Client: My target is replication factor A protein 3 from the Mycenaceae fungi, or possibly one domain of it.

Target sequence: MSTSTESFSSQRVNSSLLPSYTGKAVRLTCRPLRTSAAGWTVQAPDGGEVTVTLLSDQLSSDSFYEVKGQVVNGTTVKALQVMKLEDTLDMALVNDTINMMHDPRFFNKIFVEE

Starting antibody Fv: VH: EVQLQESGPSLVKPSQTLSLTCSVTGDEVTSETWSWIRKFPGNKLEYMGYIDFSGNIKYHPSLKSRISITRDTSKNQYYLQLNSVTTEDTATYYCASREGDVWGAGTTVTVSS VL: DIVLTQSPATLSVTPGDSVSLSCRASQSVNDRLHWYQQKSHESPRLLIKYASIRNSGIPSRFSGSGSGTDFTLSINSVETEDFGMYFCQQDLKGLSTFGGGTKLEIK

The two are predicted to dock like this:
Amino acid sequence: MSTSTESFSSQRVNSSLLPSYTGKAVRLTCRPLRTSAAGWTVQAPDGGEVTVTLLSDQLSSDSFYEVKGQVVNGTTVKALQVMKLEDTLDMALVNDTINMMHDPRFFNKIFVEE
Amino acid sequence: EVQLQESGPSLVKPSQTLSLTCSVTGDEVTSETWSWIRKFPGNKLEYMGYIDFSGNIKYHPSLKSRISITRDTSKNQYYLQLNSVTTEDTATYYCASREGDVWGAGTTVTVSS
Amino acid sequence: DIVLTQSPATLSVTPGDSVSLSCRASQSVNDRLHWYQQKSHESPRLLIKYASIRNSGIPSRFSGSGSGTDFTLSINSVETEDFGMYFCQQDLKGLSTFGGGTKLEIK
Repeated sequence: MSTSTESFSSQRVNSSLLPSYTGKAVRLTCRPLRTSAAGWTVQAPDGGEVTVTLLSDQLSSDSFYEVKGQVVNGTTVKALQVMKLEDTLDMALVNDTINMMHDPRFFNKIFVEE
Repeated sequence: EVQLQESGPSLVKPSQTLSLTCSVTGDEVTSETWSWIRKFPGNKLEYMGYIDFSGNIKYHPSLKSRISITRDTSKNQYYLQLNSVTTEDTATYYCASREGDVWGAGTTVTVSS
Repeated sequence: DIVLTQSPATLSVTPGDSVSLSCRASQSVNDRLHWYQQKSHESPRLLIKYASIRNSGIPSRFSGSGSGTDFTLSINSVETEDFGMYFCQQDLKGLSTFGGGTKLEIK
């Protein structure tokens, strides 16, 4: 039996990863597209649209945000926290990073190249 | 289905104010970011400005001294006012969603004596 | 202001040809580059968003590529309905700007 300290950090995801995280807390980088009685529709780094519920903050169309929330299903996240990010974020680069972090091949390559 | 329809005068005299209305149906004017875009003779497009879901506005720097974009939530409309027009403001004016997936049919405005 | 330069200004082709339209930005716009089609007497129609994502309902013969400053719209096997104006647009910083357009016309 081993004793170890495990990380409690939530993972960064895009919209295509949401089904894999159902019931779990995630961090979603996004920009707001529209609002309604159901909450906010936001755009994830892969271009997919996600409904974010329980978010009462007034978001700006000019800003990017990180939503920490619990995944309800493949299209819906319940917000726990929201943090404003830089206004000129490169979402394609963010998406590439998320995909690399979830690729098992990269978790097996540490300090191999020059 | 979201639809946008421009309305206003087709002829305006120089030095007057151009006023246009965009009527929004199938969505609330407060639920999205809405834009005014114009196309000059010769096919040059100019993004004039927008009003977002929170009521924040942004204008083209060259128009900032004479443009106003507002909205009326009770009528589900948003508006363009352009003061002190000249013949160089002759164009087809469009309302559109900021994401660019919904456009009105456009209205041609001629500025002429 | 970010200037978008489209080339060529006019492209004359026969239906069935495959073509590429260029848009070059004066500074990086990341992936915030969008493509529109506008036929005579019609409103602009969004084709490609964020450089490479086809908008809903757009035929698969349209595709976009590029990032940063150099972007391409490709049309595989041009159909007669495809003739018209094509514009690129950036919306990364400040107020959005449009390119000057490429006219796609029948040879």

What is the site like?

Consultant: It combines strands, including target R31 to T35, W40 and Q43, with loops at Q58 to D62 and D87 to D90 and a helix bearing M91 and A92. I mark binder residues HC for heavy chain and LC for light, numbered sequentially along each chain. All structures and binding effects here are computed estimates that would need testing in the laboratory. Each trial is compared with the parent, the best design so far.

Client: Where does HC E32D/LC L92N fall: stronger binder, weaker binder or no change?

Consultant: No real change is predicted, so the parent stays. In CDR-H1, the shorter aspartate keeps the glutamate's packing and salt bridge with target R34. LC 92 makes no lasting contact as either residue.

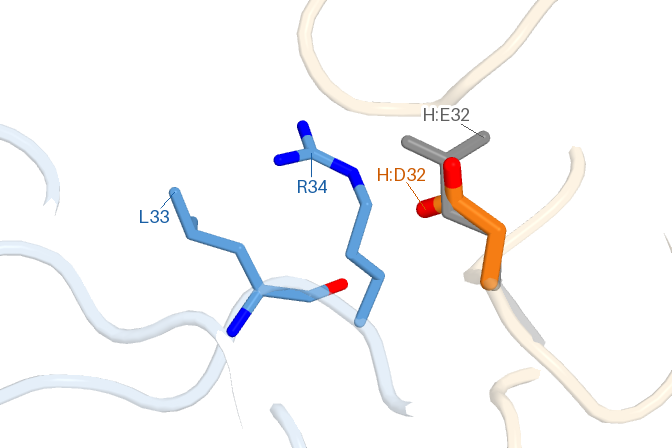
HC E32D beside target L33 and R34, with the old side chain gray, the new one orange and the target's residues blue. Each close-up shows one of several predicted models, with close polar atoms joined by dashes; the description keeps to bonds found in a majority of the models.

Client: Does HC T33R weaken or strengthen the grip?

Consultant: It strengthens the predicted grip and becomes the parent. The CDR-H1 threonine only grazes target S61, while arginine packs against it and hydrogen-bonds to its side chain and backbone. That longer reach apparently outweighs a nearby positive charge, target R31, and HC R98 giving up its bonds to target S61 and D62.

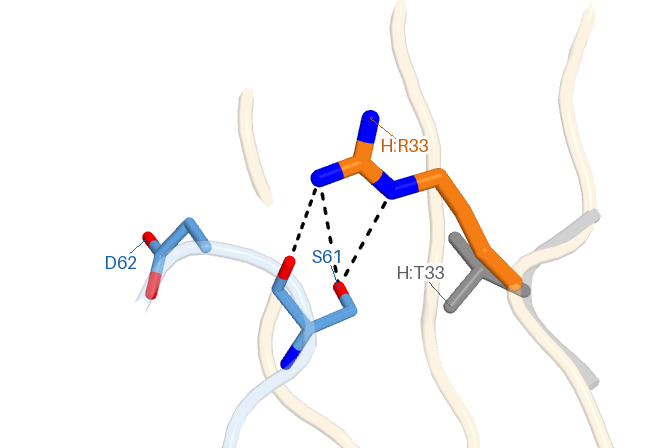
HC T33R with target S61 and D62.

Client: If we swap in HC E32A/HC S54N, does the binder hold on any differently?

Consultant: Yes, it is predicted to lose much of its hold. Alanine gives up the salt bridge and packing with target R34, while HC N54 in CDR-H2 keeps serine's hydrogen bond to the target L59 backbone. I suspect the alanine, though the edits are not separated.

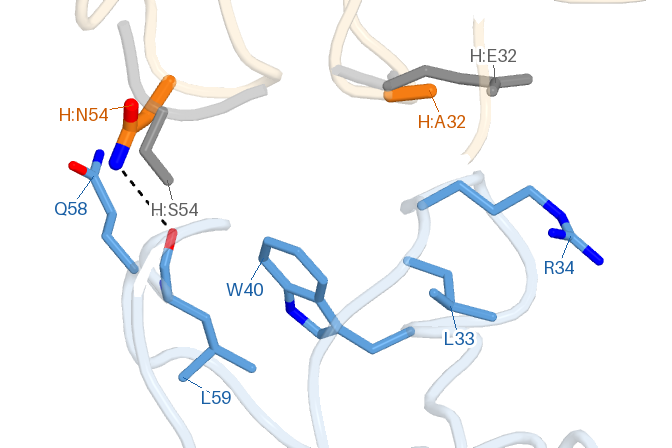
HC E32A/HC S54N with target L33, R34, W40, Q58 and L59.

Client: Is HC S31G/LC N30L worse at binding than the parent?

Consultant: No, it is predicted to be better, and both edits carry forward. HC 31 keeps its backbone-to-backbone hydrogen bond with target T35, which needs no side chain. LC 30, in CDR-L1, packs against target D90 before and after. These unchanged contacts do not explain the gain.

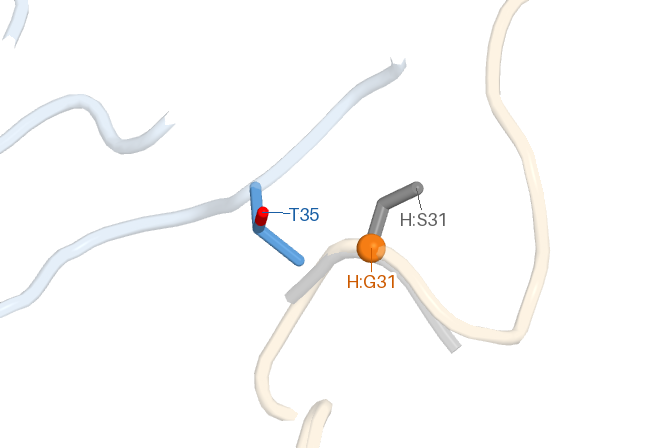
HC S31G beside target T35.

Client: Is LC R32E a stronger binder, a weaker one or no different?

Consultant: Weaker, by prediction, so it is dropped. This CDR-L1 arginine sits near the like charge of target R31, and glutamate turns that into a salt bridge. However, HC R98 stops packing on target R34 and ends up near R31, and HC N56 loses its hydrogen bond to target S60. Those changes may cost more than the bridge gains.

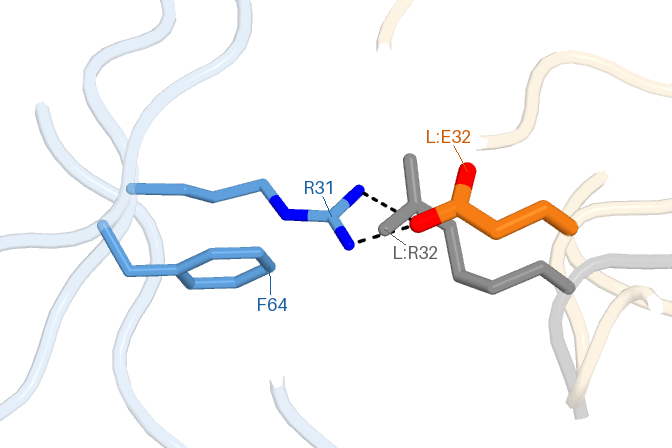
LC R32E with target R31 and F64.

Client: Would HC R33Y/LC R32Q loosen or tighten the grip?

Consultant: It loosens the predicted grip greatly. The edits replace the arginine bonded to target S61 and the one near target R31. A rigid tyrosine may fit poorly beside S61, but the variant has no reliable placement, so its contacts cannot tell us.

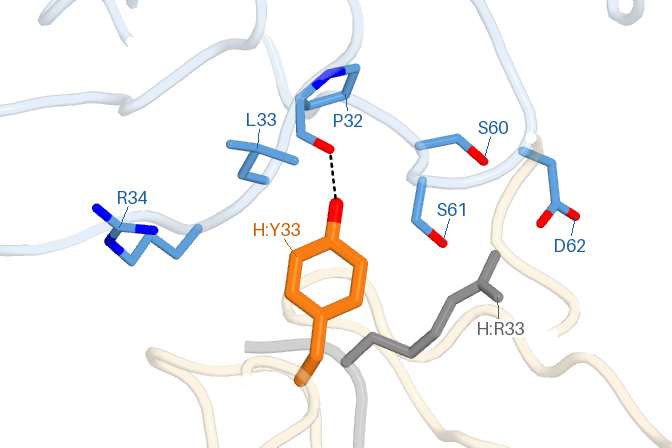
HC R33Y with target P32 to R34 and S60 to D62.

Client: Does swapping in HC G31P/HC E32D change the hold?

Consultant: Yes, the modelled hold is far poorer, with no dependable binding arrangement. Aspartate at HC 32 is tolerated in the first trial, which casts suspicion on proline. Its ring restricts the backbone and removes the amide hydrogen, just where the parent pairs with the backbone of target T35.

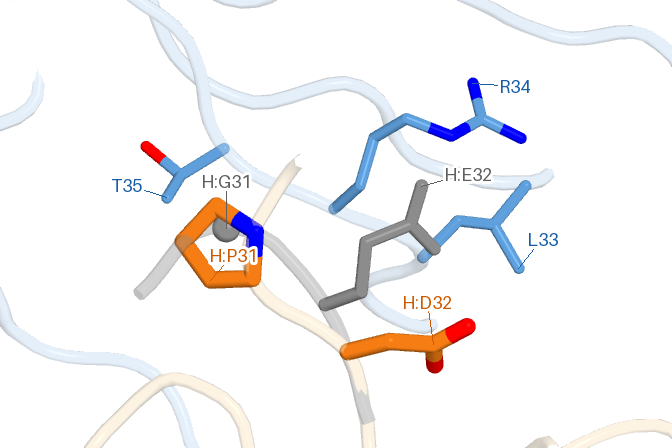
HC G31P/HC E32D with target L33, R34 and T35.

Client: Does HC E99V/LC L30G bind worse than the parent?

Consultant: Yes, far worse in the prediction. The parent's HC E99, in CDR-H3, packs on target L33 and forms a salt bridge with R34, while LC L30 rests against target D90. Neither smaller replacement keeps a steady contact, so either loss could matter.

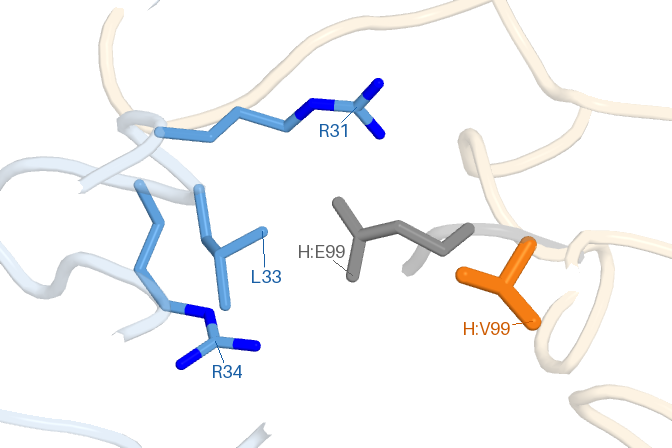
HC E99V with target R31, L33 and R34.

Client: How would you sort HC F53W/LC L30V: stronger, weaker or unchanged?

Consultant: Weaker, as computed. HC F53 in CDR-H2 nestles among target P32 to T35, W40 and L59 to S61. Tryptophan keeps most of that packing and hydrogen-bonds to the L59 backbone, and valine still meets target D90. But HC D52, S54 and N56 each lose a hydrogen bond to the target's L59 to S61 stretch. That may explain the drop, without showing which edit causes it.

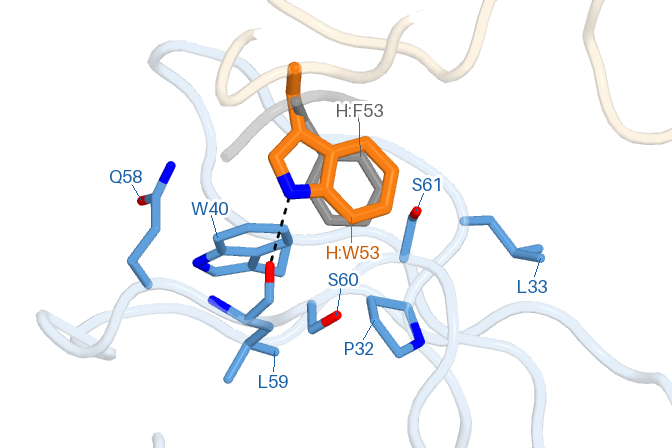
HC F53W with target P32, L33, W40 and Q58 to S61.

Client: Is the grip weakened or strengthened by HC R33L/HC F53Q?

Consultant: Greatly weakened, the predictions say, and the binder has no convincing position on the target. Leucine cannot make arginine's hydrogen bonds to target S61, and glutamine lacks the ring that packs by target P32 and W40. Both changes could contribute.

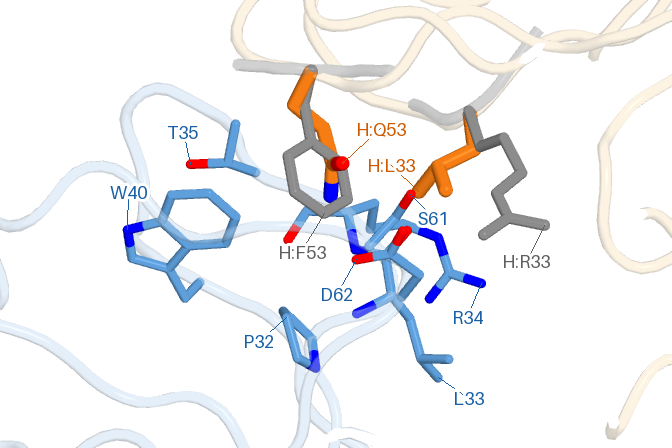
HC R33L/HC F53Q laid onto the parent's pose, with target P32 to T35, W40, S61 and D62.

Client: With HC F53I/HC E99A swapped in, is the hold any different?

Consultant: Yes, it is predicted to be much weaker, and where the binder sits is uncertain. Isoleucine is hydrophobic but lacks phenylalanine's broad face, and alanine cannot form glutamate's salt bridge with target R34. Removing both features at once plausibly leaves too little to anchor the heavy chain.

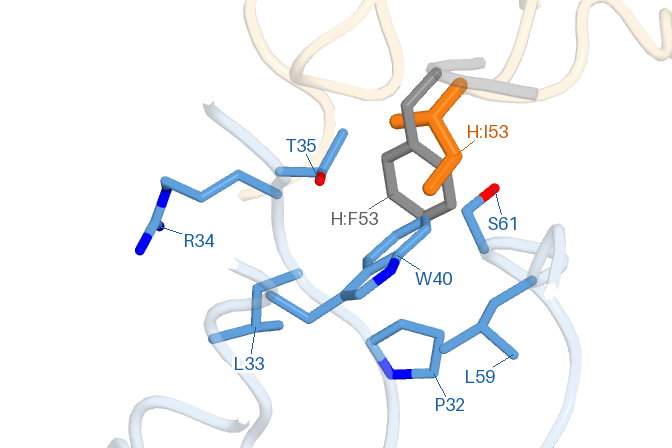
HC F53I laid onto the parent's pose, with target P32 to T35, W40, L59 and S61.

Client: Is HC T30K/HC G31Y a worse binder than the parent?

Consultant: Yes, it is predicted to be worse. HC 30 only brushes target T35 either way. Tyrosine keeps the backbone bond to T35, packs on T35 and S36, and hydrogen-bonds to the A37 backbone. Meanwhile HC F53 loses contact with target L59, and HC N56 with S60. The added contacts may come at CDR-H2's expense.

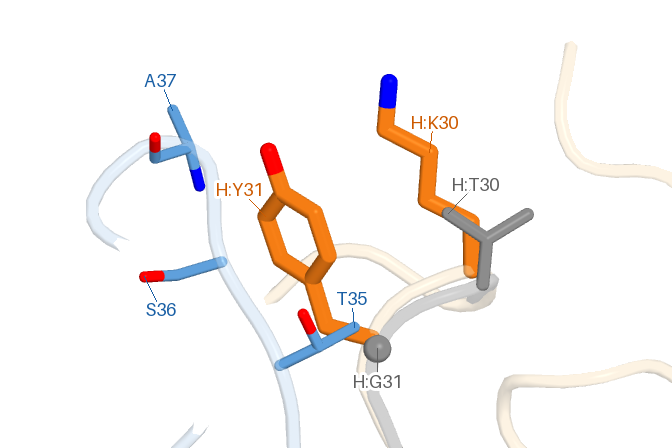
HC T30K/HC G31Y with target T35, S36 and A37.

Client: Which bin for LC L30N/LC Y50Q: stronger, weaker or no change?

Consultant: No change in predicted binding, so the parent stays. Asparagine packs on target D90 as leucine does. In CDR-L2, glutamine keeps tyrosine's hydrogen bond to target Q43, but loses the packing there and the bond to target R31. The ring seems dispensable, unless the edits offset each other.

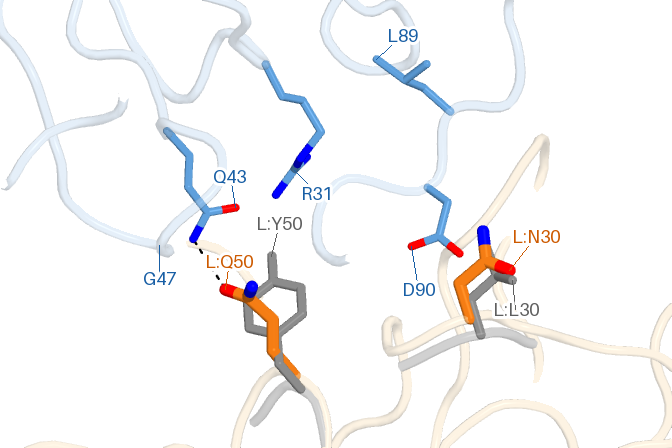
LC L30N/LC Y50Q with target R31, Q43, G47, L89 and D90.

Client: Does HC F53W/LC Y50R strengthen the grip or weaken it?

Consultant: It strengthens the computed grip, and this pair becomes the parent. Tryptophan again packs broadly and bonds to the target L59 backbone. LC R50 trades tyrosine's contacts for hydrogen bonds to the backbone of target A44 and P45, where carbonyls would suit an arginine. HC E99 gains a salt bridge with target R31, while HC E32 loses its bridge with R34. Since tryptophan fares worse alongside LC L30V, its effect may depend on its partner edit.

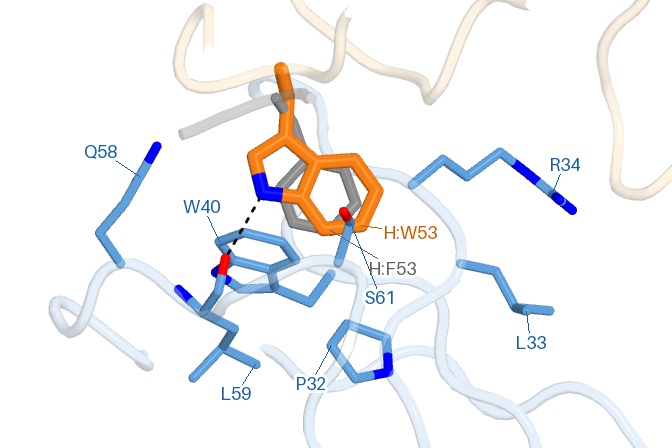
HC F53W with target P32 to R34, W40, Q58, L59 and S61.

Client: If we swap in HC W53L/LC K49S, does the hold change?

Consultant: Yes, the predicted hold falls sharply. Of tryptophan's contacts, leucine keeps only target W40. The binder shifts, and HC D52 loses its contacts with target S61. LC 49, in the framework, has no stable contact either way, so the missing ring is the likelier cause.

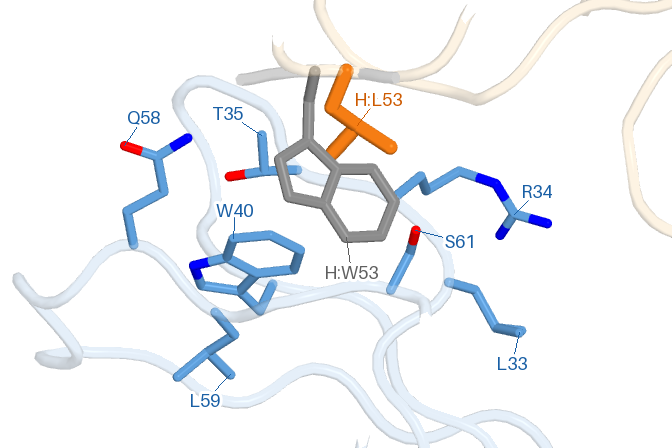
HC W53L with target L33 to T35, W40, Q58, L59 and S61.

Client: Is HC R33V/LC R50A worse at binding than the parent?

Consultant: No, they are predicted to be comparable, and the parent stays. Valine only skims target S61, and alanine loses the bonds to target A44 and P45. However, HC E32 regains its salt bridge with target R34, and HC Y50 its hydrogen bond to D62. These may compensate, so neither arginine looks essential here.

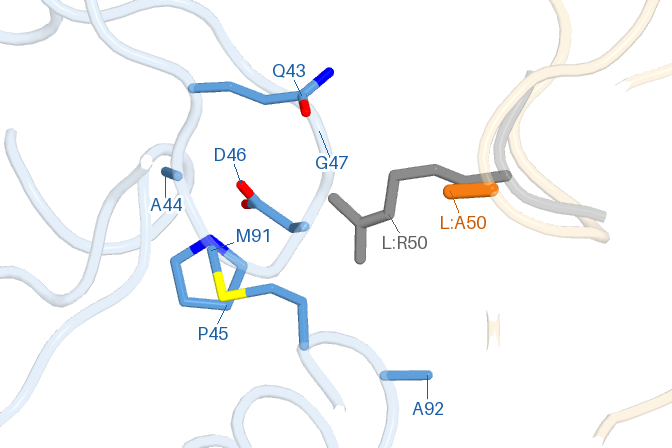
LC R50A with target Q43 to G47, M91 and A92.

Client: Sort LC D31M/LC R32M: stronger, weaker or no change?

Consultant: Much weaker, by prediction. LC D31 packs on target A92, and methionine adds M91. At LC 32, methionine leaves target R31 for F64 and M91. These hydrophobic contacts look favorable and do not explain the drop. HC R98 does again leave target R34 for the vicinity of R31, but it does so harmlessly in the previous trial.

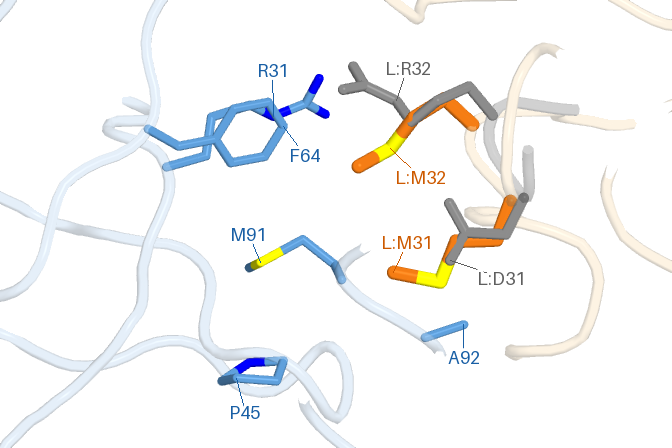
LC D31M/LC R32M with target R31, P45, F64, M91 and A92.

Client: Which design comes out best overall?

Consultant: The one carrying HC S31G/HC T33R/HC F53W/LC N30L/LC Y50R. It is predicted to bind far better than the start, with a confidently modelled interface.

Final sequences: VH: EVQLQESGPSLVKPSQTLSLTCSVTGDEVTGERWSWIRKFPGNKLEYMGYIDWSGNIKYHPSLKSRISITRDTSKNQYYLQLNSVTTEDTATYYCASREGDVWGAGTTVTVSS VL: DIVLTQSPATLSVTPGDSVSLSCRASQSVLDRLHWYQQKSHESPRLLIKRASIRNSGIPSRFSGSGSGTDFTLSINSVETEDFGMYFCQQDLKGLSTFGGGTKLEIK

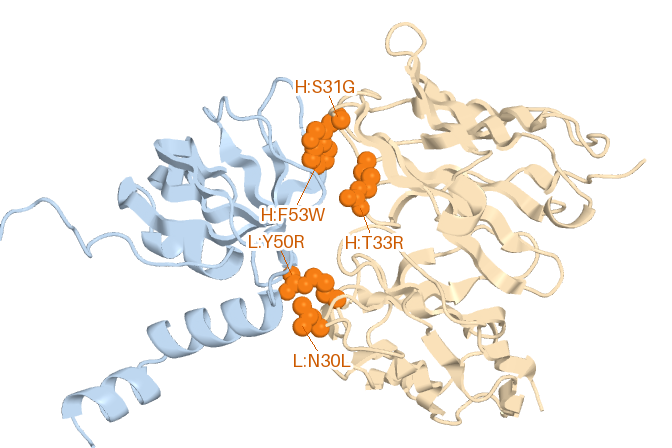
The whole final complex, with the target pale blue, the binder pale orange and side chains that differ from the start as orange spheres.

Client: What does this target want from a binder?

Consultant: The predictions favor a large aromatic residue at HC 53, packed among target P32 to T35, W40, L59 and S61. They favor acidic residues at HC 32 and HC 99, facing target R34 and R31, and glycine at HC 31, pairing with the backbone of target T35. Arginine at HC 33 helps by reaching target S61, and arginine at LC 50 suits the backbone of target A44 and P45, although valine and alanine together can stand in for them. At LC 30, leucine or asparagine serves against target D90.

They disfavor variants with a nonaromatic residue at HC 53, proline or tyrosine at HC 31, or no acid at HC 32 or HC 99, though all that evidence comes from paired edits. They also favor keeping LC R32 despite its like-charged neighbor, target R31: every variant replacing it is predicted to bind worse, even the one that gains a salt bridge.